# Building a Nanobody Interface on Glycine Cleavage System H Protein

The target is the glycine cleavage system H protein from Levilactobacillus, a lipoate-binding protein.

Target sequence: MIDRLETSADALWLTPQAPGIVRLGFADNGRELVGPVKHLTWQTQTGRVNLGDPFLMVEGTKETIVLRFPLAGRIKQINPDLVAHPEWLDTHNDARDWMVDLDDE

Starting nanobody sequence: EVQLVESGGGLVQAGGSLRLFCAASGFTLSSYAMAWLRQAPGKRREWVALILRSGSTFYADSVKDRFTISRDNAKNTVSLQMNSLKPEDTAIYFCARTDRDPDQLWGQGTQVTVSS

Computed backbone of the complex, before any changes:
């Protein structure tokens, strides 16, 4: 079993899903920074994005941060259920805790 | 037959450098994300570096700024330059084609040992 690749500078993990598709999610250092997650707001949900573009505001009990894309690409899909279930980001459930699938064109 | 073969491992003193190579056969390396992973005795296999089809690279925090993944599409190889090596970098290093578990393709690994 292989853990996800975490990039602490971005507060994200990355996992290749298919040729050209990478999945992004919330890293543990992001969870430690914001505390239990209370509210999520999408900044970008579709289209082409550049390195550093914001995609998700994560409001926790301790702090609010804005997650930014760690690479350029095209959004293939977002996790449509996260806004209704912000607490899923407090878990390590692979079916629930992903955020964005990005085509790295 | 699809195959990955790692090479370039060995014994090196702390602070030294080593370059690992991974030769791919049976598939076009540039069509996939490629990675280096490592496993120390008694520990889980961990990500070290990732290079995407686009050429974008990502590194584990523990190796960032010391290791560089690169790809030579003409030779169908991926390599890992390891600088400022530390004893905690001691591990078997694996090259991988990363589609998703369980579809990942692994080489046999190459041993890197960093002495103090």
């Amino acid at each position: 079993m292989i853990d996800r690749l975490e990039t602490s500078a971005d507060a994200l993990w990355l996992t290749p899903q298919a040729p050209g598709i990478v999945r992004l999610g919330f890293a543990d250092n992001g969870r430690e920074l914001v505390g239990p997650v209370k509210h999520l707001t999408w900044q970008t949900q579709t289209g082409r994005v550049n390195l550093g573009d914001p995609f998700l505001m994560v409001e926790g009990t301790k702090e609010t941060i804005v997650l930014r894309f760690p690479l350029a690409g095209r959004i293939k899909q977002i996790n449509p259920d996260l806004v209704a279930h912000p607490e899923w980001l407090d878990t390590h459930n692979d079916a629930r805790d992903w955020m964005v699938d990005l085509d790295d064109e | 037959e699809v195959q990955l073969v790692e090479s370039g491992g060995g014994l090196v003193q702390a602070g030294g450098s080593l370059r690992l190579f991974c030769a791919a056969s049976g598939f076009t390396l540039s069509s996939y994300a490629m990675a280096w992973l490592r496993q120390a005795p008694g520990k889980r296999r961990e990500w070290v570096a990732l290079i995407l089809r686009s050429g974008s690279t990502f590194y584990a925090d523990s190796v960032k700024d010391r290791f560089t993944i690169s790809r030579d599409n003409a030779k169908n190889t991926v390599s890992l330059q390891m600088n400022s090596l530390k004893p905690e970098d001691t591990a078997i290093y694996f090259c991988a084609r990363t589609d998703r578990d369980p579809d990942q393709l692994w080489g046999q690994g190459t041993q890197v040992t960093v002495s103090s």

Everything said here about structure or binding is a model's prediction; none of it has been measured in an experiment.

## The first and third loops, around Pro16 and Pro19

We start in the binder's first loop, CDR1, with arginine in place of Ala33. The small alanine packs against the target's Pro16. Each variant is compared with the parent sequence, meaning the best design so far; here that is the starting design.

This variant is far inferior by the score, and the parent sequence stays. The model finds no reliable placement for it, so there are no new contacts to read. A likely reason is that a long, charged side chain suits this apolar spot poorly.

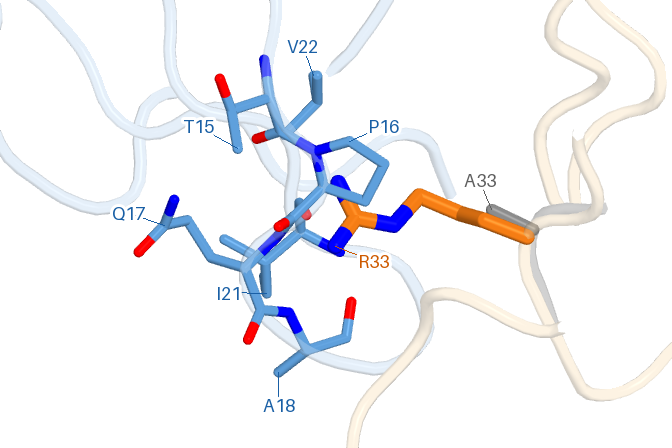
Arginine in place of Ala33, laid onto the earlier design's pose, with target residues Pro16, Ala18 and Ile21 among those drawn. In every panel, a dashed line is a polar contact in that particular model; the text counts only contacts that most of the models share.

Now to CDR3, the third loop, and glutamate in place of Asp99. The aspartate's backbone hydrogen-bonds with the backbone of the target's Ala18. The replacement keeps the negative charge and lengthens the side chain.

Predicted binding is improved, and Glu99 enters the parent sequence. The residue now packs against the target's Pro19, and the backbone bond to Ala18 is no longer seen. The extra length probably helps it make that new contact.

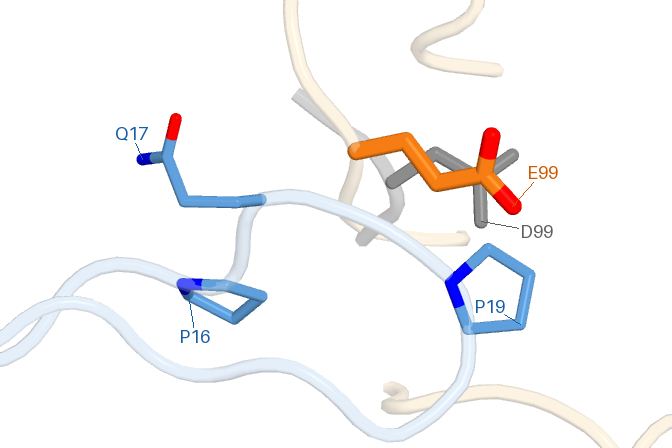
Glutamate in place of Asp99, with target residues Pro16, Gln17 and Pro19.

The next variant carries two replacements: phenylalanine in place of Tyr59, at the end of CDR2, and alanine in place of the new Glu99. Tyr59 only grazes the target's Leu5 and Glu6, while Glu99 packs against Pro19.

The pair is predicted to impair binding severely, so neither is kept. No dependable pose emerges. Alanine offers much less side chain to lay against Pro19, which may matter, but the two replacements were never separated.

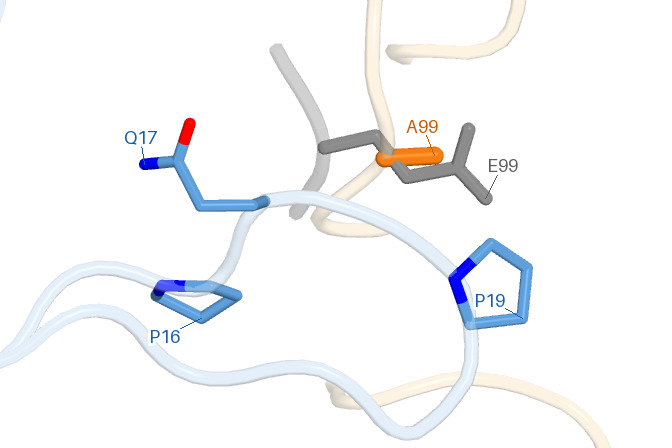
Alanine in place of Glu99, laid onto the earlier design's pose, with target residues Pro16, Gln17 and Pro19.

Staying in CDR3, consider serine in place of Thr98, which packs against the target's Pro16. The two side chains differ by a single methyl group. How much could that matter?

A great deal, according to the model: the variant is far inferior by the score and is dropped. Its placement cannot be trusted. Losing the methyl leaves less apolar surface for Pro16, though that alone hardly accounts for so large a drop.

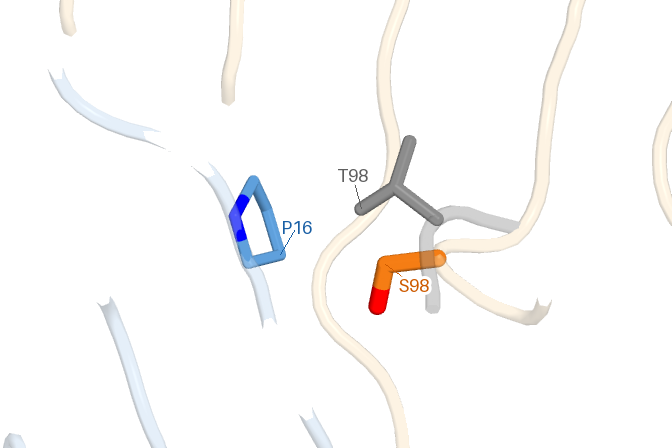
Serine in place of Thr98, laid onto the earlier design's pose, with target residue Pro16.

## The first loop again, near Gly20

Back at position 33, we try isoleucine in place of Ala33. The alanine still packs against Pro16, and this replacement adds bulk without charge.

The variant is superior by the score, and Ile33 is carried forward. It packs against the target's Gly20, while the binder's Arg53, over in CDR2, gains packing against Asp104. A larger apolar side chain plausibly covers this surface better than alanine.

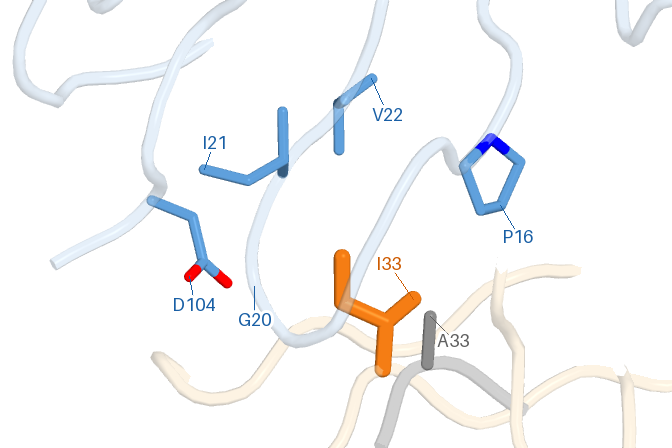
Isoleucine in place of Ala33, with target residues Pro16, Gly20, Ile21, Val22 and Asp104.

Two positions earlier in the same loop sits Ser31, with no steady contact to the target. The replacement is aspartate.

Predicted binding is unchanged, and the parent sequence keeps its serine. Asp31 merely brushes the target's Pro19, an uncharged partner that gives a negative charge little to work with.

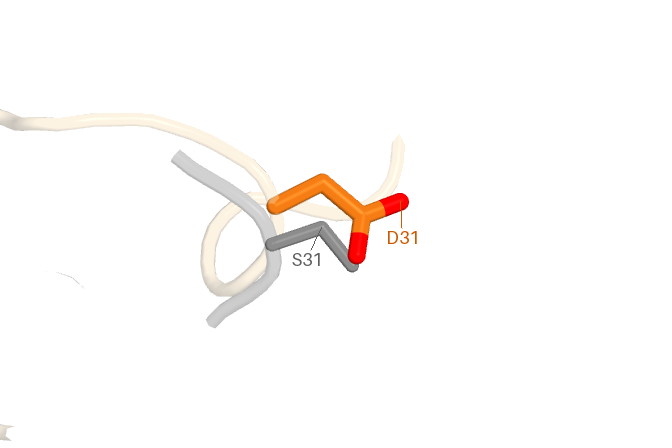
Aspartate in place of Ser31, with no target residue close enough to be drawn.

## The second loop, from Asp104 to Leu5

In CDR2, Ser54 lies lightly against the target's Asp104. This variant puts lysine in place of Ser54, setting a positive charge near an acidic stretch of the target.

By the score, it is level with the parent sequence, which stays as it was. Lys54 does pack against the target's Glu105, but no salt bridge appears. Opposite charges nearby seem not to be enough here.

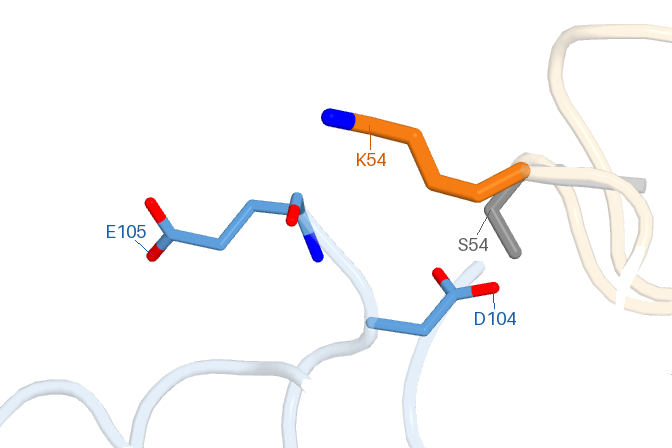
Lysine in place of Ser54, with target residues Asp104 and Glu105.

Next come two replacements together: arginine in place of Leu50 and aspartate in place of Ser54. Leu50 packs against the target's Leu5 and Pro16; Ser54 still just touches Asp104.

The variant is predicted to impair binding badly, and both replacements are discarded. The model offers no reliable pose. Arginine brings charge to an apolar contact, and Asp54 would face a like charge, so either could be at fault, or both.

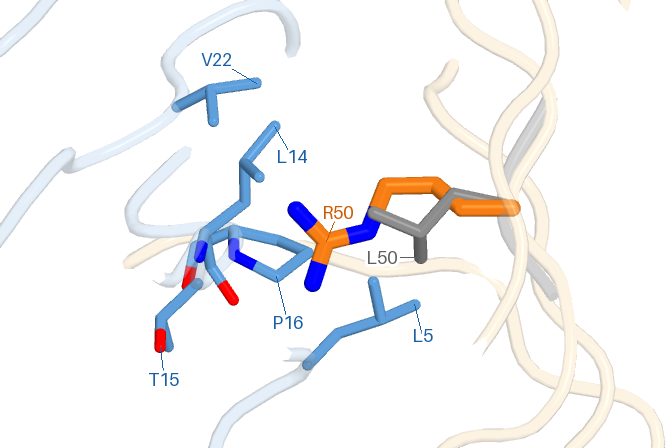
Arginine in place of Leu50, laid onto the earlier design's pose, with target residues Leu5, Leu14, Thr15, Pro16 and Val22.

Leu52, also in CDR2, packs against the target's Leu71 and Asp104. Here we put phenylalanine in place of Leu52, trading one apolar side chain for a larger, aromatic one.

Predicted binding is unchanged, so leucine remains. Phe52 keeps both contacts and adds Val22, but the binder's Leu50 loses its packing against Pro16. The gain and the loss may roughly cancel.

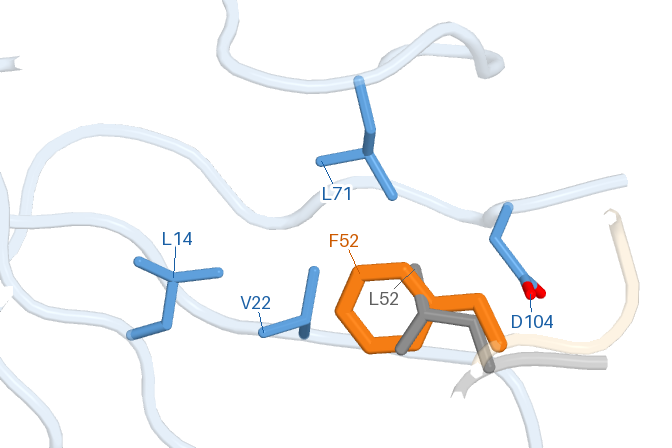
Phenylalanine in place of Leu52, with target residues Leu14, Val22, Leu71 and Asp104.

The same position then receives proline in place of Leu52, which would have to serve the same two neighbours, Leu71 and Asp104.

This one is inferior by the score, and it is not kept. Pro52 still packs against both residues, so the contacts do not explain the loss. Proline's stiff ring may suit the loop poorly, but that is only a guess.

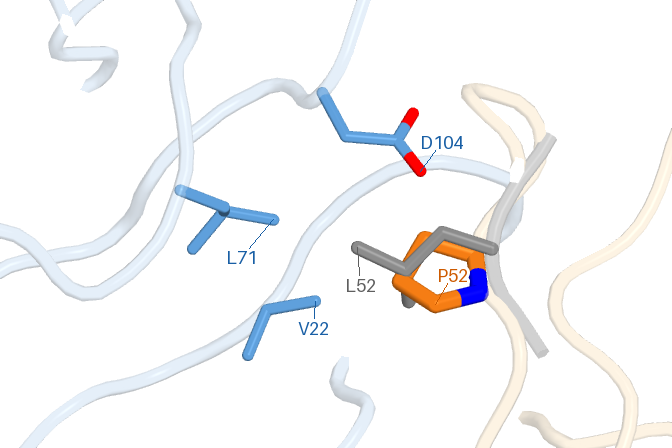
Proline in place of Leu52, with target residues Val22, Leu71 and Asp104.

## The third loop beside Gln17, and Ile33 across from it

Pro102, in CDR3, has no steady contact with the target. The replacement is glycine, which has no side chain to contribute. Would you expect it to matter?

It is predicted to improve binding, and Gly102 joins the parent sequence. Its backbone now hydrogen-bonds with the backbone of the target's Gln17. Elsewhere in the binder, Ile33 gains packing against Pro16, Arg44 against Met1, and Thr98 against Ala18. Glycine's greater flexibility probably lets the loop settle closer.

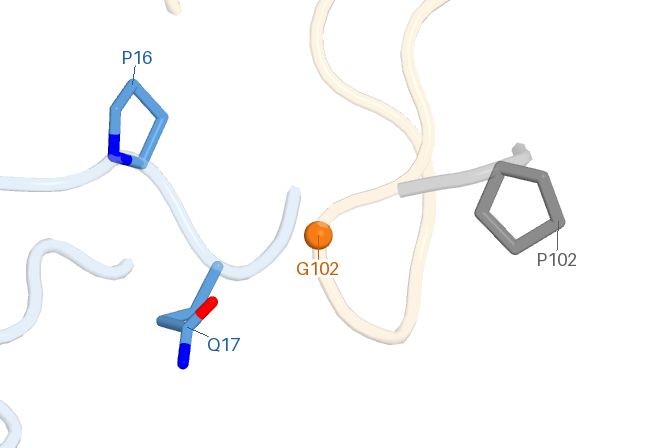
Glycine in place of Pro102, with the old binder laid onto the new pose and target residues Pro16 and Gln17.

Ile33 now packs against the target's Pro16, Gly20 and Ile21. The next variant puts glutamine in place of Ile33, a side chain of fair size but polar.

The result is far inferior by the score, and isoleucine stays. No trustworthy pose is found. Like the arginine tried here earlier, glutamine probably pays a price for placing a polar group against apolar neighbours.

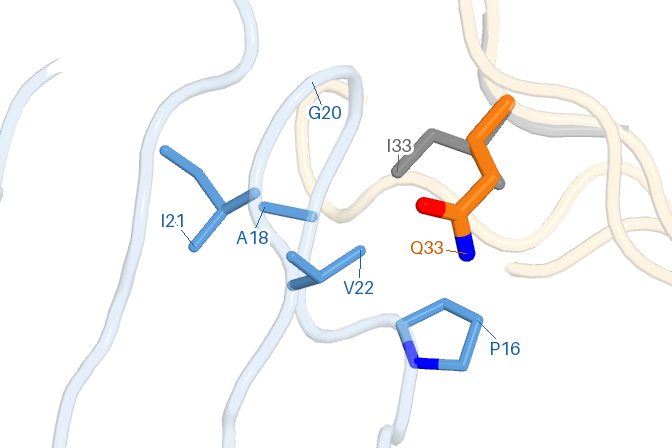
Glutamine in place of Ile33, laid onto the earlier design's pose, with target residues Pro16, Ala18, Gly20, Ile21 and Val22.

## The Leu14 and Leu71 patch, and the acidic end

Phe58, in CDR2, packs against the target's Leu14, Pro70 and Leu71. This variant combines tryptophan in place of Phe58 with methionine in place of Thr98, which packs against Pro16 and Ala18.

Predicted binding is greatly reduced, and the parent sequence is retained. The model does not settle on a pose. Both new side chains are bulkier and may not fit, but the pair leaves the blame unassigned.

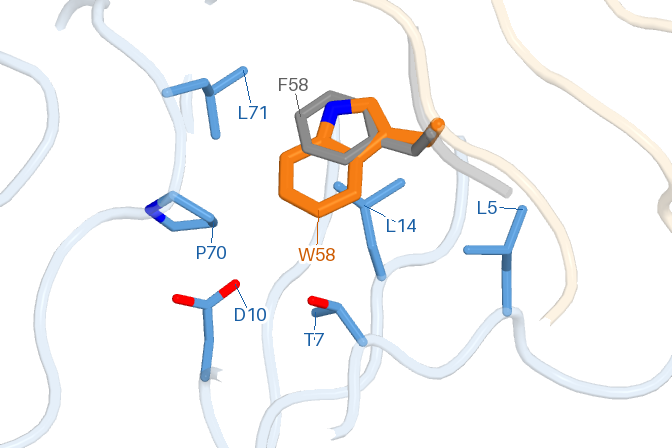
Tryptophan in place of Phe58, with target residues Leu5, Thr7, Asp10, Leu14, Pro70 and Leu71.

Another pair follows: proline in place of Arg53 and isoleucine in place of Phe58. Arg53 packs against the target's Gly20, Asp104 and Glu105, forms salt bridges with Asp103 and Asp104, and hydrogen-bonds to Asp104 through its backbone. Phe58 holds the same patch as before.

The variant is far inferior by the score and goes no further. Its pose is unreliable. Proline cannot supply the positive charge behind those salt bridges, a probable cost, although the change at Phe58 may also contribute.

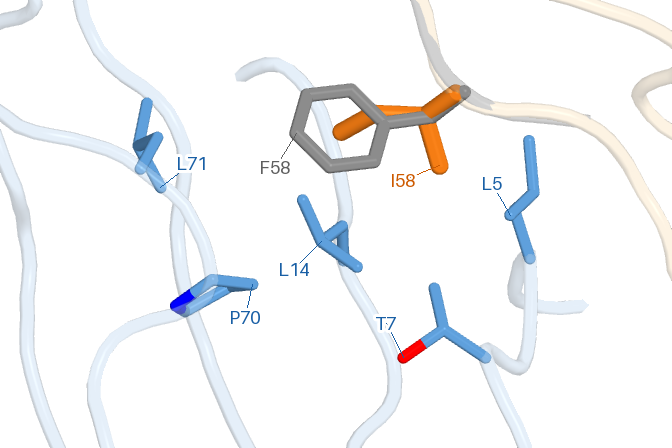
Isoleucine in place of Phe58, laid onto the earlier design's pose, with target residues Leu5, Thr7, Leu14, Pro70 and Leu71.

## The rim and the core: Thr98, Ser31, Leu50 and the end of the third loop

Thr98 returns, this time alone, with glutamate in its place. The threonine packs against the target's Pro16 and Ala18.

Predicted binding is unchanged, and threonine stays. Glu98 keeps both contacts, adds packing against Pro19, and hydrogen-bonds to the backbone of Gly20. The cost of burying part of a charge may offset those additions.

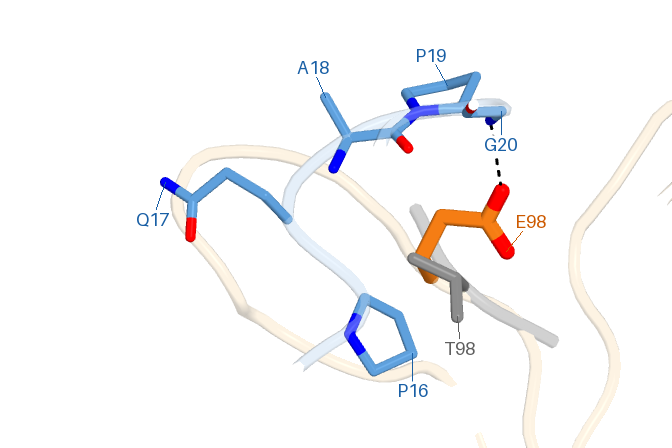
Glutamate in place of Thr98, with target residues Pro16, Gln17, Ala18, Pro19 and Gly20.

At Ser31, which now brushes the target's Pro19, we try phenylalanine, a large aromatic side chain.

The score puts it about even with the parent sequence, which is left alone. Phe31 still does no more than brush Pro19, although the binder's Thr98 gains packing against Gln17. Size alone evidently fails to secure a firm contact here.

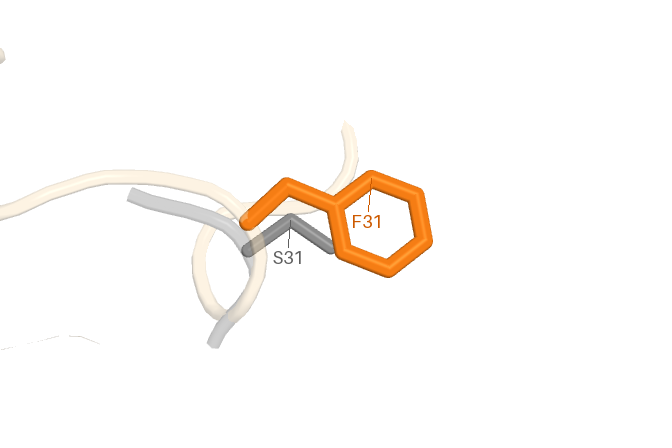
Phenylalanine in place of Ser31, with no target residue close enough to be drawn.

Leu50 gets a test of its own: alanine in its place. The leucine packs against the target's Leu5 and Pro16, and alanine is apolar too, only shorter.

The variant is predicted to impair binding strongly, and leucine is kept. There is no dependable pose. Alanine probably leaves too little apolar surface against Leu5 and Pro16.

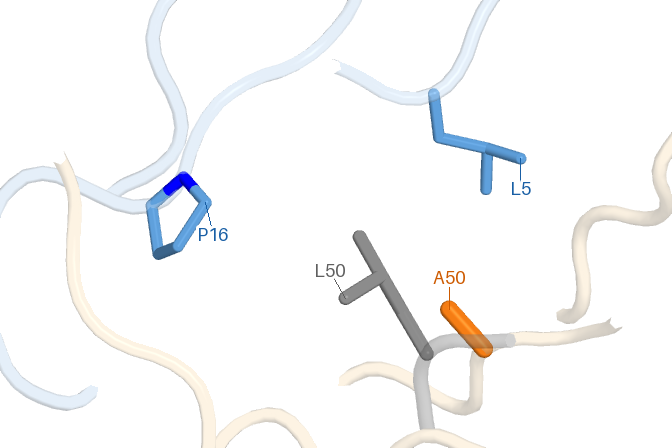
Alanine in place of Leu50, with target residues Leu5 and Pro16.

The last variant makes two replacements in CDR3: aspartate in place of Arg100 and leucine in place of Gln104. Arg100 lies loosely near the target's Gln17, Ala18 and Pro19, and Gln104 near Ile2 and Pro16.

Together they are superior by the score, and both enter the parent sequence. Asp100 has the same light contacts as the arginine; Leu104 touches only Ile2, and Thr98 loses its packing against Ala18. The contacts do not explain the gain, and the credit cannot be divided.

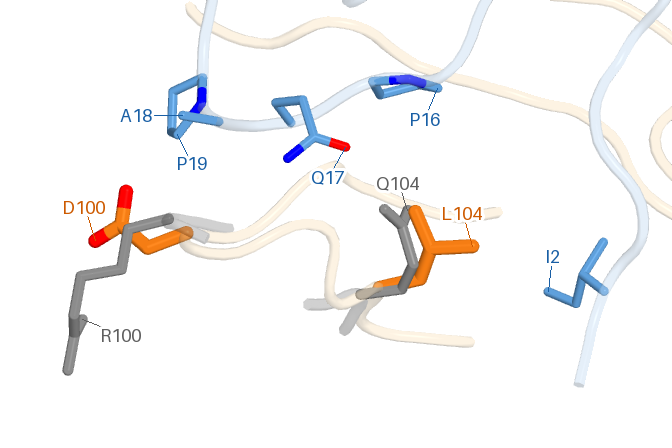
Aspartate in place of Arg100 and leucine in place of Gln104, with target residues Ile2, Pro16, Gln17, Ala18 and Pro19.

## The finished interface

This last variant is the best design overall, and far superior to the starting design by the score. It carries Ile33, Glu99, Asp100, Gly102 and Leu104.

Final nanobody sequence: EVQLVESGGGLVQAGGSLRLFCAASGFTLSSYIMAWLRQAPGKRREWVALILRSGSTFYADSVKDRFTISRDNAKNTVSLQMNSLKPEDTAIYFCARTEDDGDLLWGQGTQVTVSS

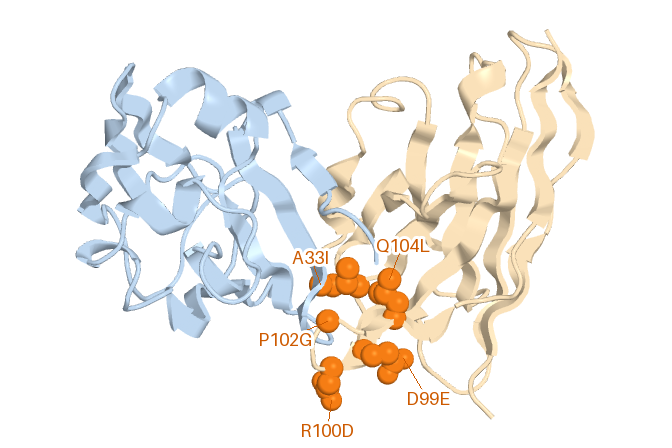
The whole final complex, with the target in pale blue, the binder in pale orange and the side chains that differ from the start as orange spheres.

## What this target wants from a binder

The predictions favor an apolar centre. Position 33 does best with isoleucine against the target's Pro16, Gly20 and Ile21; arginine and glutamine both fare badly. Position 50 wants leucine against Leu5 and Pro16, since alanine alone is too small. Position 52 accepts leucine or phenylalanine, but not proline.

Phe58 covers Leu14, Pro70 and Leu71 and looks worth keeping, though its replacements were tested only alongside others. The same caution applies to Arg53, whose positive charge answers Asp103 and Asp104.

In the third loop, position 98 accepts threonine or glutamate but not serine. Glutamate is favored over aspartate at 99, and glycine over proline at 102, where the backbone meets Gln17. Asp100 and Leu104 are supported only as a pair.

Some contacts were never tested by replacement: Tyr32 on Pro19, Trp47 on Ile2, Arg4, Leu5 and Pro16, Arg44 with Asp3, and Asp61 with Ser8. Keeping them is the cautious choice. At the rim, positions 31 and 54 gained nothing from the single replacements tried.

So the predictions favor filling the centre with well-sized apolar side chains, keeping positive charge for the acidic end, and avoiding polar groups at position 33 and a shortened side chain at position 50.